Fitting a small helical binder to an archaeal Rieske protein

How do you hold on to a surface that mixes negative charge, aromatic rings and exposed backbone? Each asks for different chemistry, and a polar group that gives up its water needs a new partner to repay the cost. That is the problem posed by this site on an archaeal Rieske domain-containing protein, which a 91-residue minibinder approaches with its second and third helices.

The target sequence: MPRLAKVAAVEEISPGEMKSFEIDGRQILVANVEGKYYAMDALCSHDFWDLSEGTLEGNKVVCPGHAAVWNLETGTAEFDEELKPLTTYKIFVREGFVYLELD

The starting binder: GITSPADLALLAEFLRLADRYADEIWRRYLEVRRRRGSASVRTFRRIWVEINAEAYLEIKAREPPKAVRKAAMAHLIELTRAGIRRVRRLQ

Predicted complex (target, then binder):
């Protein structure tokens, strides 16, 4: 059965912002793109680069390390070589809070 | 925005740091290219990752205000992108 994790109040992540949260031992990036929330693993391919410290461009995140461009909808990267996809998470707003669906 | 004089000074320090690392990355890339006759974008990115990790860790270790850190990281990304564009023009 999937489990719900309360992440933040909607006010904590303004449009155009993203933040990394530690949830169940995972670093998860949550981005607000024009009022729509996305969630994806925050750590790029080496577990070193936190994508939330990069740049949000539409529904894509630019990695601060390699400048790889990660799609928030699919978890896939635009890069010169194939990168392992990142996990994306179902996310929704309820009663003023942002929730993630885990496992 | 960053408006505090202390925060602006810290940001300027980080921008200078990033520029120094970017210069070193470019120098090393040109060295590889000179030695081998050519070098790819993949080679540039590999050099970038090795050196940029140090800049990233140095900035984080200073525990700067979030706005300062994000501005510094955005500059690092732009330097990476500029470098990649420069390499592509050489191809």
């Amino acid at each position: 059965m999937p489990r719900l994790a309360k992440v933040a109040a909607v006010e904590e992540i303004s449009p155009g912002e993203m933040k990394s949260f530690e949830i169940d031992g995972r670093q998860i990036l949550v981005a607000n793109v024009e009022g729509k929330y996305y969630a994806m693993d925050a750590l790029c391919s080496h577990d070193f680069w936190d994508l939330s410290e990069g740049t949000l461009e539409g529904n894509k995140v630019v990695c601060p390390g390699h400048a790889a461009v990660w799609n928030l909808e699919t978890g896939t990267a635009e890069f010169d070589e194939e990168l392992k996809p990142l996990t994306t998470y179902k996310i929704f707003v309820r009663e003023g809070f942002v929730y993630l669906e885990l496992d | 925005g960053i408006t505090s004089p202390a925060d602006l000074a810290l940001l300027a320090e980080f921008l200078r740091l990033a520029d120094r690392y970017a210069d070193e990355i470019w120098r090393r890339y040109l060295e590889v290219r000179r030695r081998r006759g050519s070098a790819s974008v993949r080679t540039f990115r590999r050099i970038w990752v090795e050196i940029n990790a140090e800049a990233y860790l140095e900035i984080k270790a200073r525990e700067p205000p979030k706005a300062v850190r994000k501005a510094a990281m955005a500059h690092l990304i732009e330097l990476t992108r500029a470098g990649i564009r420069r390499v592509r023009r050489l191809q």

All structures and binding changes here are computed predictions, with no measurement to confirm them. Each variant is made from the running best and compared with it, and every swap is in the binder.

Q: Is Val49Ser likely to strengthen binding?

A: No, it is probably neutral. Val49, on helix 2, rests against the target's His66. Serine keeps that contact and adds a hydrogen bond to the target's Trp49, while the binder's Ile77 loses touch with the target's Cys63. The gains and losses may simply cancel, and the starting design stays the running best.

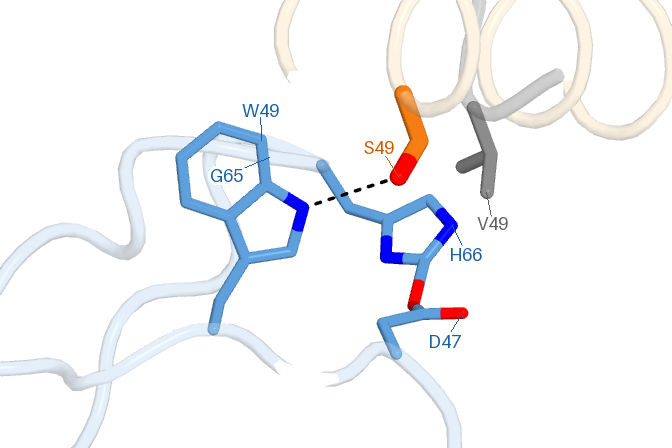
Val49Ser beside the target's Asp47, Trp49, Gly65 and His66, with the old side chain gray, the new one orange and the target's residues blue. Dashes in these pictures mark polar contacts in a single prediction; the description keeps to bonds found in a majority of the models.

Q: What is the verdict on Thr80Asp with Arg81Gly: tighter, looser or the same?

A: Much looser, by prediction. On helix 3, Thr80 lies against the target's Ala67, and Arg81 forms a salt bridge with the target's Glu57 while leaning on Val62. The variant has no reliable modelled position on the target. Trading a positive charge for a negative one plausibly suits this acidic site badly, and glycine can loosen a helix, but the swaps cannot be judged separately. Both are dropped.

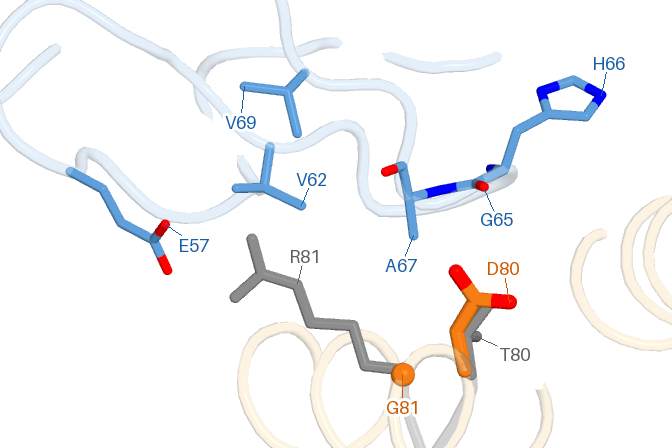
Thr80Asp and Arg81Gly, laid onto the earlier design's pose, near the target's Glu57, Val62, His66 and Ala67.

Q: Should I prioritize Arg45Thr with Ile84Phe when choosing binders to make?

A: Yes, predicted binding rises. Threonine at 45, on helix 2, gives up arginine's salt bridge to the target's Asp80 but stays against Phe79. On helix 3, Ile84 has no lasting contact, whereas phenylalanine reaches the target's His66 and Phe79. The binder's Thr80 also gains contact with that histidine, and Val49 loses it. A ring among rings is an appealing explanation, though either swap could contribute. The pair becomes the running best.

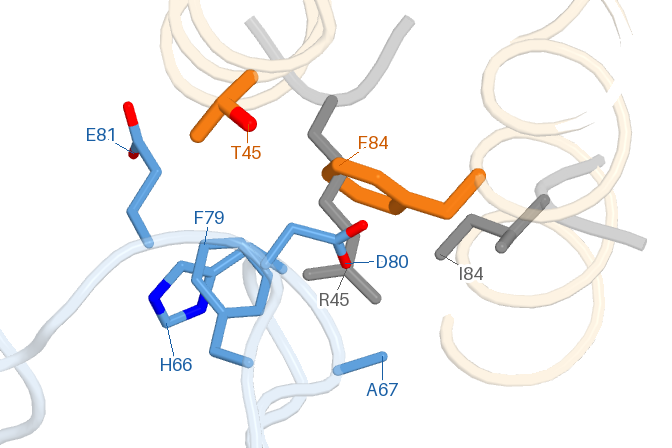
Arg45Thr and Ile84Phe with the target's His66, Phe79 and Asp80.

Q: Does Leu57Phe with Arg81Gln do anything to binding?

A: Yes, it is predicted to weaken it greatly. Leu57, on helix 2, normally touches the target's Phe48, and Arg81 pairs with the target's Glu57. With both replaced, no convincing bound arrangement emerges. Glutamine cannot make a salt bridge and phenylalanine may crowd its neighbours, so either could be responsible. Neither is kept.

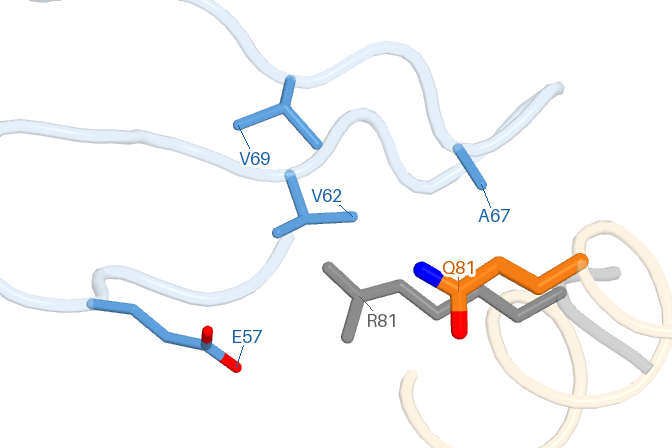
Arg81Gln near the target's Glu57, Val62, Ala67 and Val69.

Q: Can you tell me whether Asn52Gly with Thr80Leu improves or worsens binding?

A: It worsens predicted binding sharply. In the running best, Asn52 on helix 2 hydrogen-bonds to the backbone of the target's Pro64 and Gly65, and Thr80 sits against the target's His66 and Ala67. The variant cannot be placed with confidence. Glycine has no side chain for those bonds, and leucine may be too large at 80. The pair is discarded.

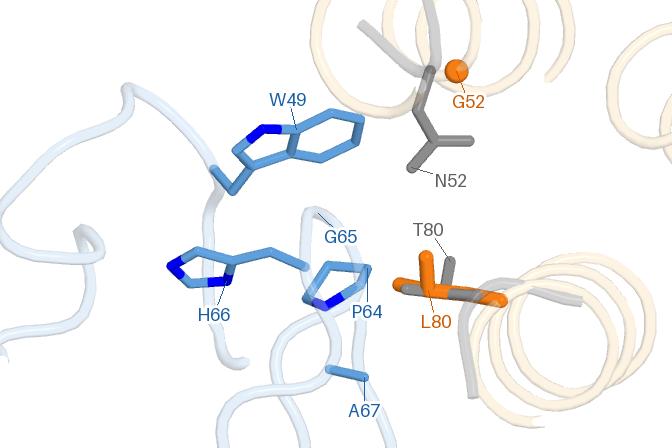
Asn52Gly and Thr80Leu around the target's Pro64, Gly65, His66 and Ala67.

Q: Is Asn52Gln likely to strengthen binding?

A: No, it probably weakens it. Glutamine carries the same amide one carbon farther out. It keeps the hydrogen bond to the target's Pro64 backbone but misses Gly65, which suggests that the extra reach misplaces the amide in this setting. Asn52 stays.

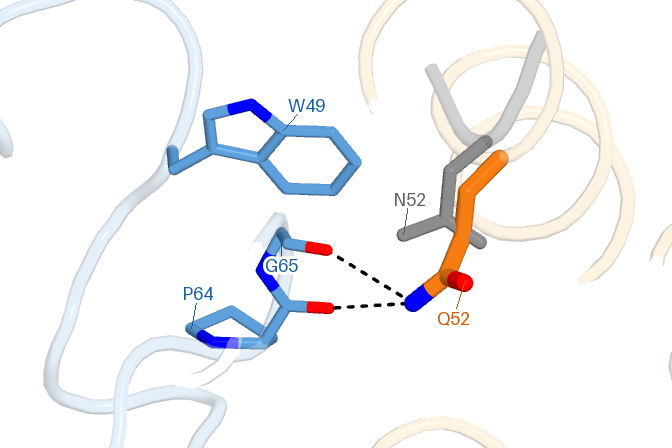
Asn52Gln beside the target's Trp49, Pro64 and Gly65.

Q: Tighter, looser or the same for Arg81Tyr with Phe84Met?

A: Far looser, as modelled. The swaps remove both the charge that meets the target's Glu57 and the ring that meets its His66 and Phe79. No trustworthy complex results, so there are no new contacts to help divide the blame. The running best is unchanged.

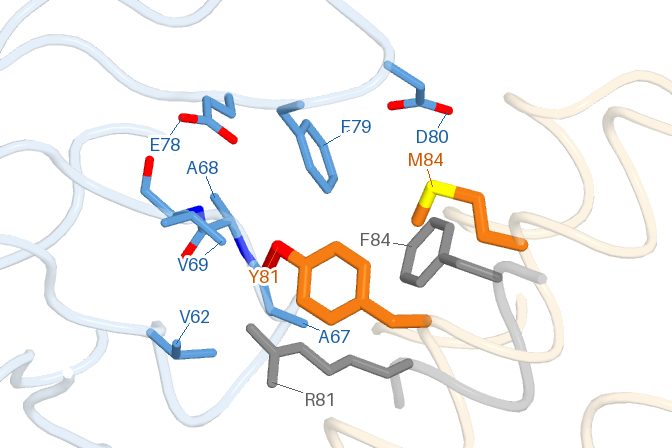
Arg81Tyr and Phe84Met near the target's Val62, Ala67, Phe79 and Asp80.

Q: Does Leu76Gln deserve priority?

A: No, binding is expected to fall. Leu76, on helix 3, only grazes the target's Pro64, and glutamine makes no stable contact. Elsewhere, the binder's Trp48 and Met73 gain contact with the target's His66 and Pro64, respectively. Meanwhile the binder's Tyr56 loses a hydrogen bond to the target's Asp50 backbone, and Lys66 loses a salt bridge to the target's Glu17. Leucine may help position the helices, and it stays.

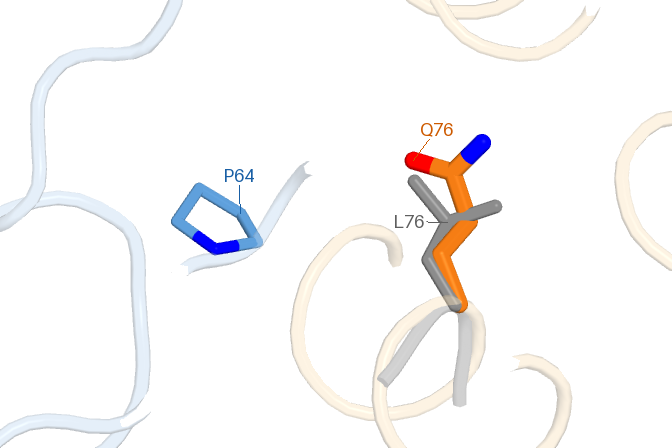
Leu76Gln next to the target's Pro64.

Q: Does Lys60Arg with Phe84Lys affect binding at all?

A: Yes, the prediction is weaker binding. Lys60, on helix 2, just brushes the target's Glu53, and arginine finds no steady partner. Lysine at 84 trades the ring contacts for a hydrogen bond to the target's His66 backbone and a salt bridge to Asp80. Several other contacts shift too. The new polar links may not repay the lost aromatic packing, though the second swap clouds that reading. Both are set aside.

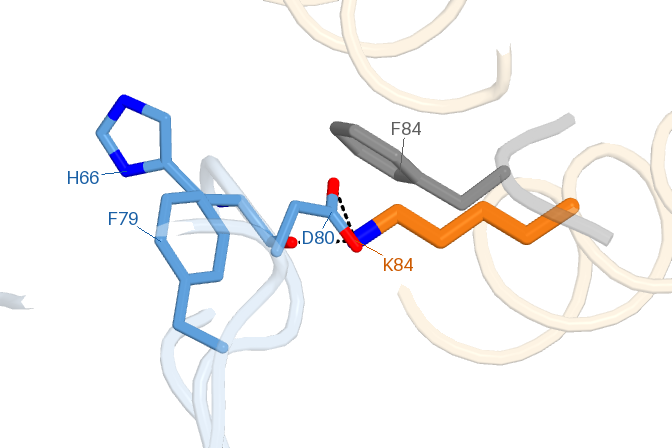
Phe84Lys with the target's His66, Phe79 and Asp80.

Q: Does Arg42Gln with Ala53Leu improve or worsen binding?

A: It worsens it, in the prediction. On helix 2, glutamine at 42 still touches the target's Glu81 but loses arginine's salt bridge to it. Leucine at 53 contacts the target's Phe48 and Trp49, as alanine does. The missing charge pair is the visible loss, although this variant does not isolate it. Neither swap goes forward.

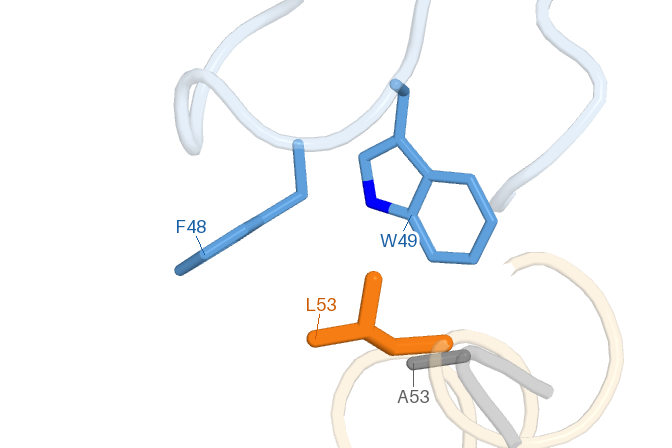
Ala53Leu against the target's Phe48 and Trp49.

Q: Is Val49Ser likely to strengthen binding now that Thr45 and Phe84 are in place?

A: Yes, likely. Valine in this background touches the target's Trp49, while serine hydrogen-bonds to the target's His66. The binder's Thr45 and Trp48 also settle against that histidine. The same swap looks neutral in the starting design, so its value seems to depend on which partner the hydroxyl can reach. This is the new running best.

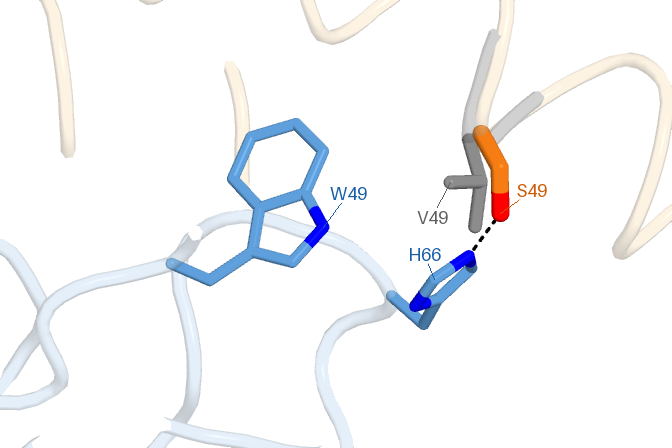
Val49Ser with the target's Trp49 and His66.

Q: What is the verdict on Trp48Leu?

A: Tighter, by prediction. Trp48, on helix 2, hydrogen-bonds to the target's Gly65 backbone and rests on His66. Leucine keeps only the histidine contact, and the binder's Asn52 loses its bond to the target's Pro64 backbone. These contacts do not explain the gain, though a smaller side chain may fit more easily. Leu48 joins the running best.

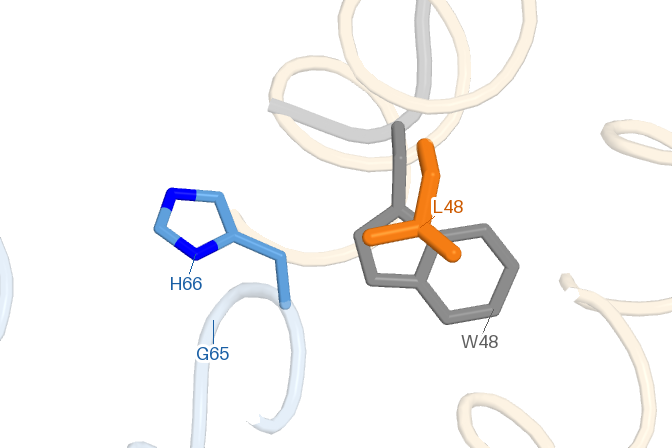
Trp48Leu beside the target's Gly65 and His66.

Q: Should I put Asn52Leu on my shortlist?

A: No, predicted binding falls. Leucine lies against the target's Trp49 and Gly65 but cannot make asparagine's hydrogen bond to the Gly65 backbone. The binder's Arg42 also loses its close packing with the target's Glu81. Covering a backbone polar group without bonding to it is probably costly, and Asn52 remains.

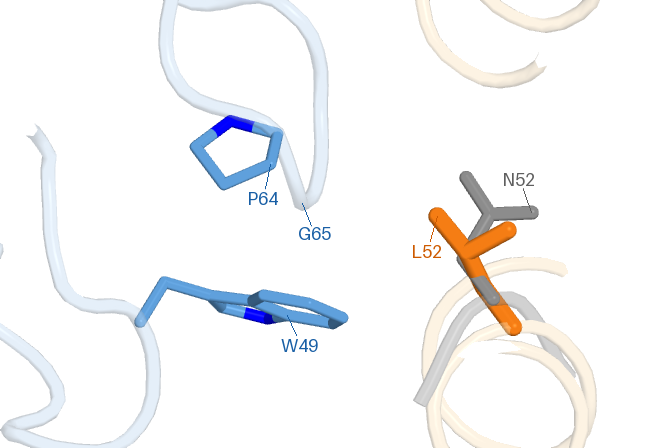
Asn52Leu near the target's Trp49, Pro64 and Gly65.

Q: Does Leu57Gly with Arg81Gln change binding?

A: Yes, it is expected to weaken it. Glycine gives up contact with the target's Phe48, as do the binder's Ala53 and Tyr56. Glutamine loses the salt bridge to the target's Glu57 and only skims Val62 and Ala67. Both helices lose some grip, so the cost may be shared. The pair is dropped.

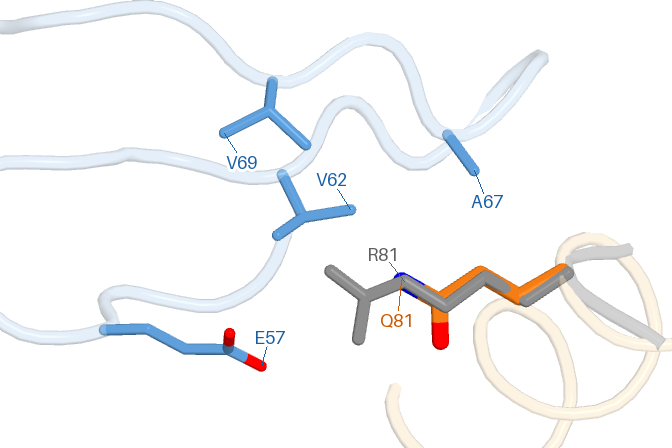
Arg81Gln with the target's Glu57, Val62 and Ala67.

Q: Can you tell me whether Leu48Phe with Arg81Asn helps or hurts?

A: It hurts predicted binding badly, and the bound position becomes uncertain. Phenylalanine puts a ring where Leu48 touches the target's His66, and asparagine is short and uncharged where Arg81 reaches the target's Glu57. Every variant lacking Arg81 fares worse, which points toward that residue, although each also carries another swap. The running best stands.

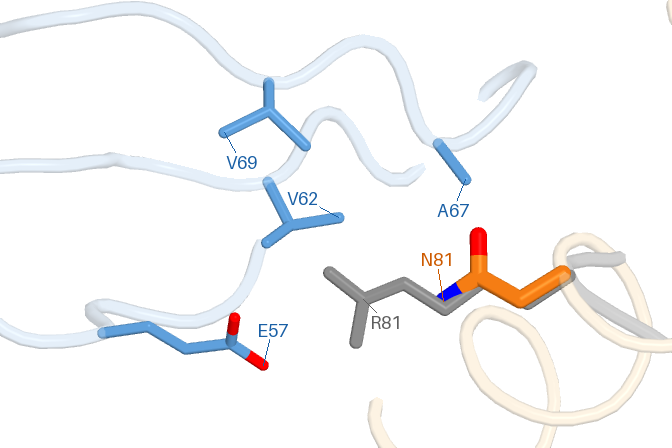
Arg81Asn, laid onto the earlier design's pose, near the target's Glu57, Val62, Ala67 and Val69.

Q: Is Phe84Ser likely to strengthen binding?

A: No, it probably weakens it. Phenylalanine touches the target's His66 and Phe79, while serine holds on to neither, and the binder's Arg42 packs less closely with the target's Glu81. As a lone swap, this is the most direct evidence that the large side chain at 84 contributes. Phe84 stays.

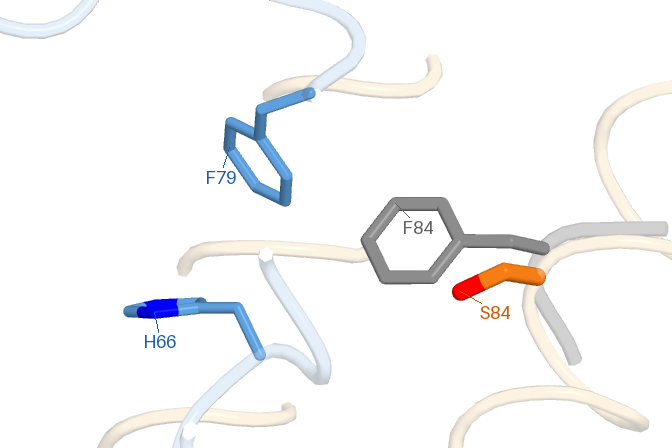
Phe84Ser facing the target's His66 and Phe79.

Q: What is the verdict on Asn52Gln with Ala53Leu?

A: Tighter, as modelled. Where asparagine bonds only to the target's Gly65 backbone, glutamine now bonds to both Pro64 and Gly65 and lies against Trp49. Position 53 moves its contact from the target's Phe48 to Trp49, and the binder's Tyr56 and Leu57 also leave Phe48. The binder's Thr45 gains a backbone hydrogen bond with the target's His66, and Ser49 gains a hydrogen bond to the target's Asp47. Each swap appears earlier in a losing variant, so the gain may come from their pairing, the changed surroundings or both. The pair is kept.

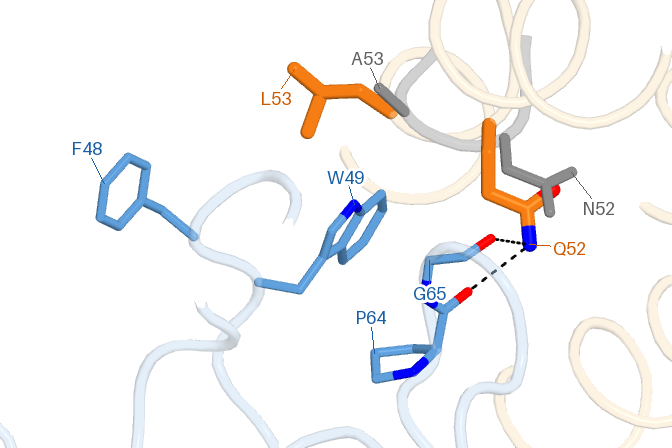
Asn52Gln and Ala53Leu with the target's Phe48, Trp49, Pro64 and Gly65.

That variant is the best overall, with a confidently modelled interface and far better predicted binding than the start. It carries Arg45Thr, Trp48Leu, Val49Ser, Asn52Gln, Ala53Leu and Ile84Phe.

The final binder: GITSPADLALLAEFLRLADRYADEIWRRYLEVRRRRGSASVRTFTRILSEIQLEAYLEIKAREPPKAVRKAAMAHLIELTRAGFRRVRRLQ

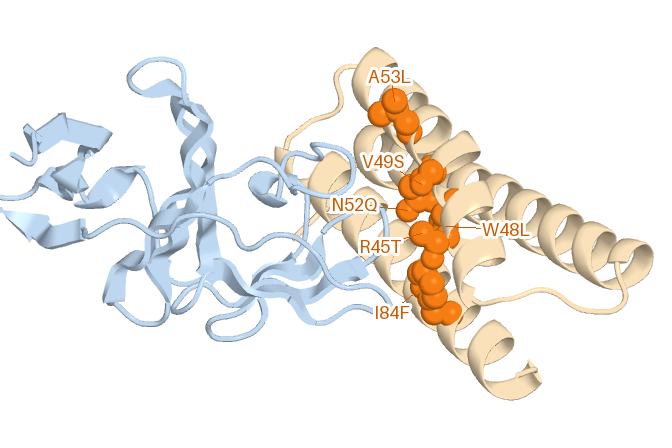
The whole final complex, with the target pale blue, the binder pale orange and the side chains that differ from the start as orange spheres.

So what does this target want? Around its His66, the predictions favor an aromatic ring at binder position 84 that also reaches the target's Phe79, leucine over tryptophan at 48, and small hydroxyl-bearing residues at 45 and 49. Threonine at 45 is never tested alone, and serine at 49 helps only in the later background. Position 52 appears to need an amide that reaches the target's Gly65 backbone, and does best as glutamine with Leu53 beside it, both against the target's Trp49. The binder's Tyr56, Met73, Ile77 and Thr80 supply further packing.

For the acidic residues, the favored design keeps Arg42, Arg69, Arg81 and Arg88 opposite the target's Glu81, Glu53, Glu57 and Asp80, respectively. The case is strongest for Arg81, while Arg69 and Arg88 go untested. The predictions argue against removing the charge at 81, placing glycine or leucine at 52, giving up the ring at 84, or putting glutamine at 76, even though the leucine there makes so little contact with the target.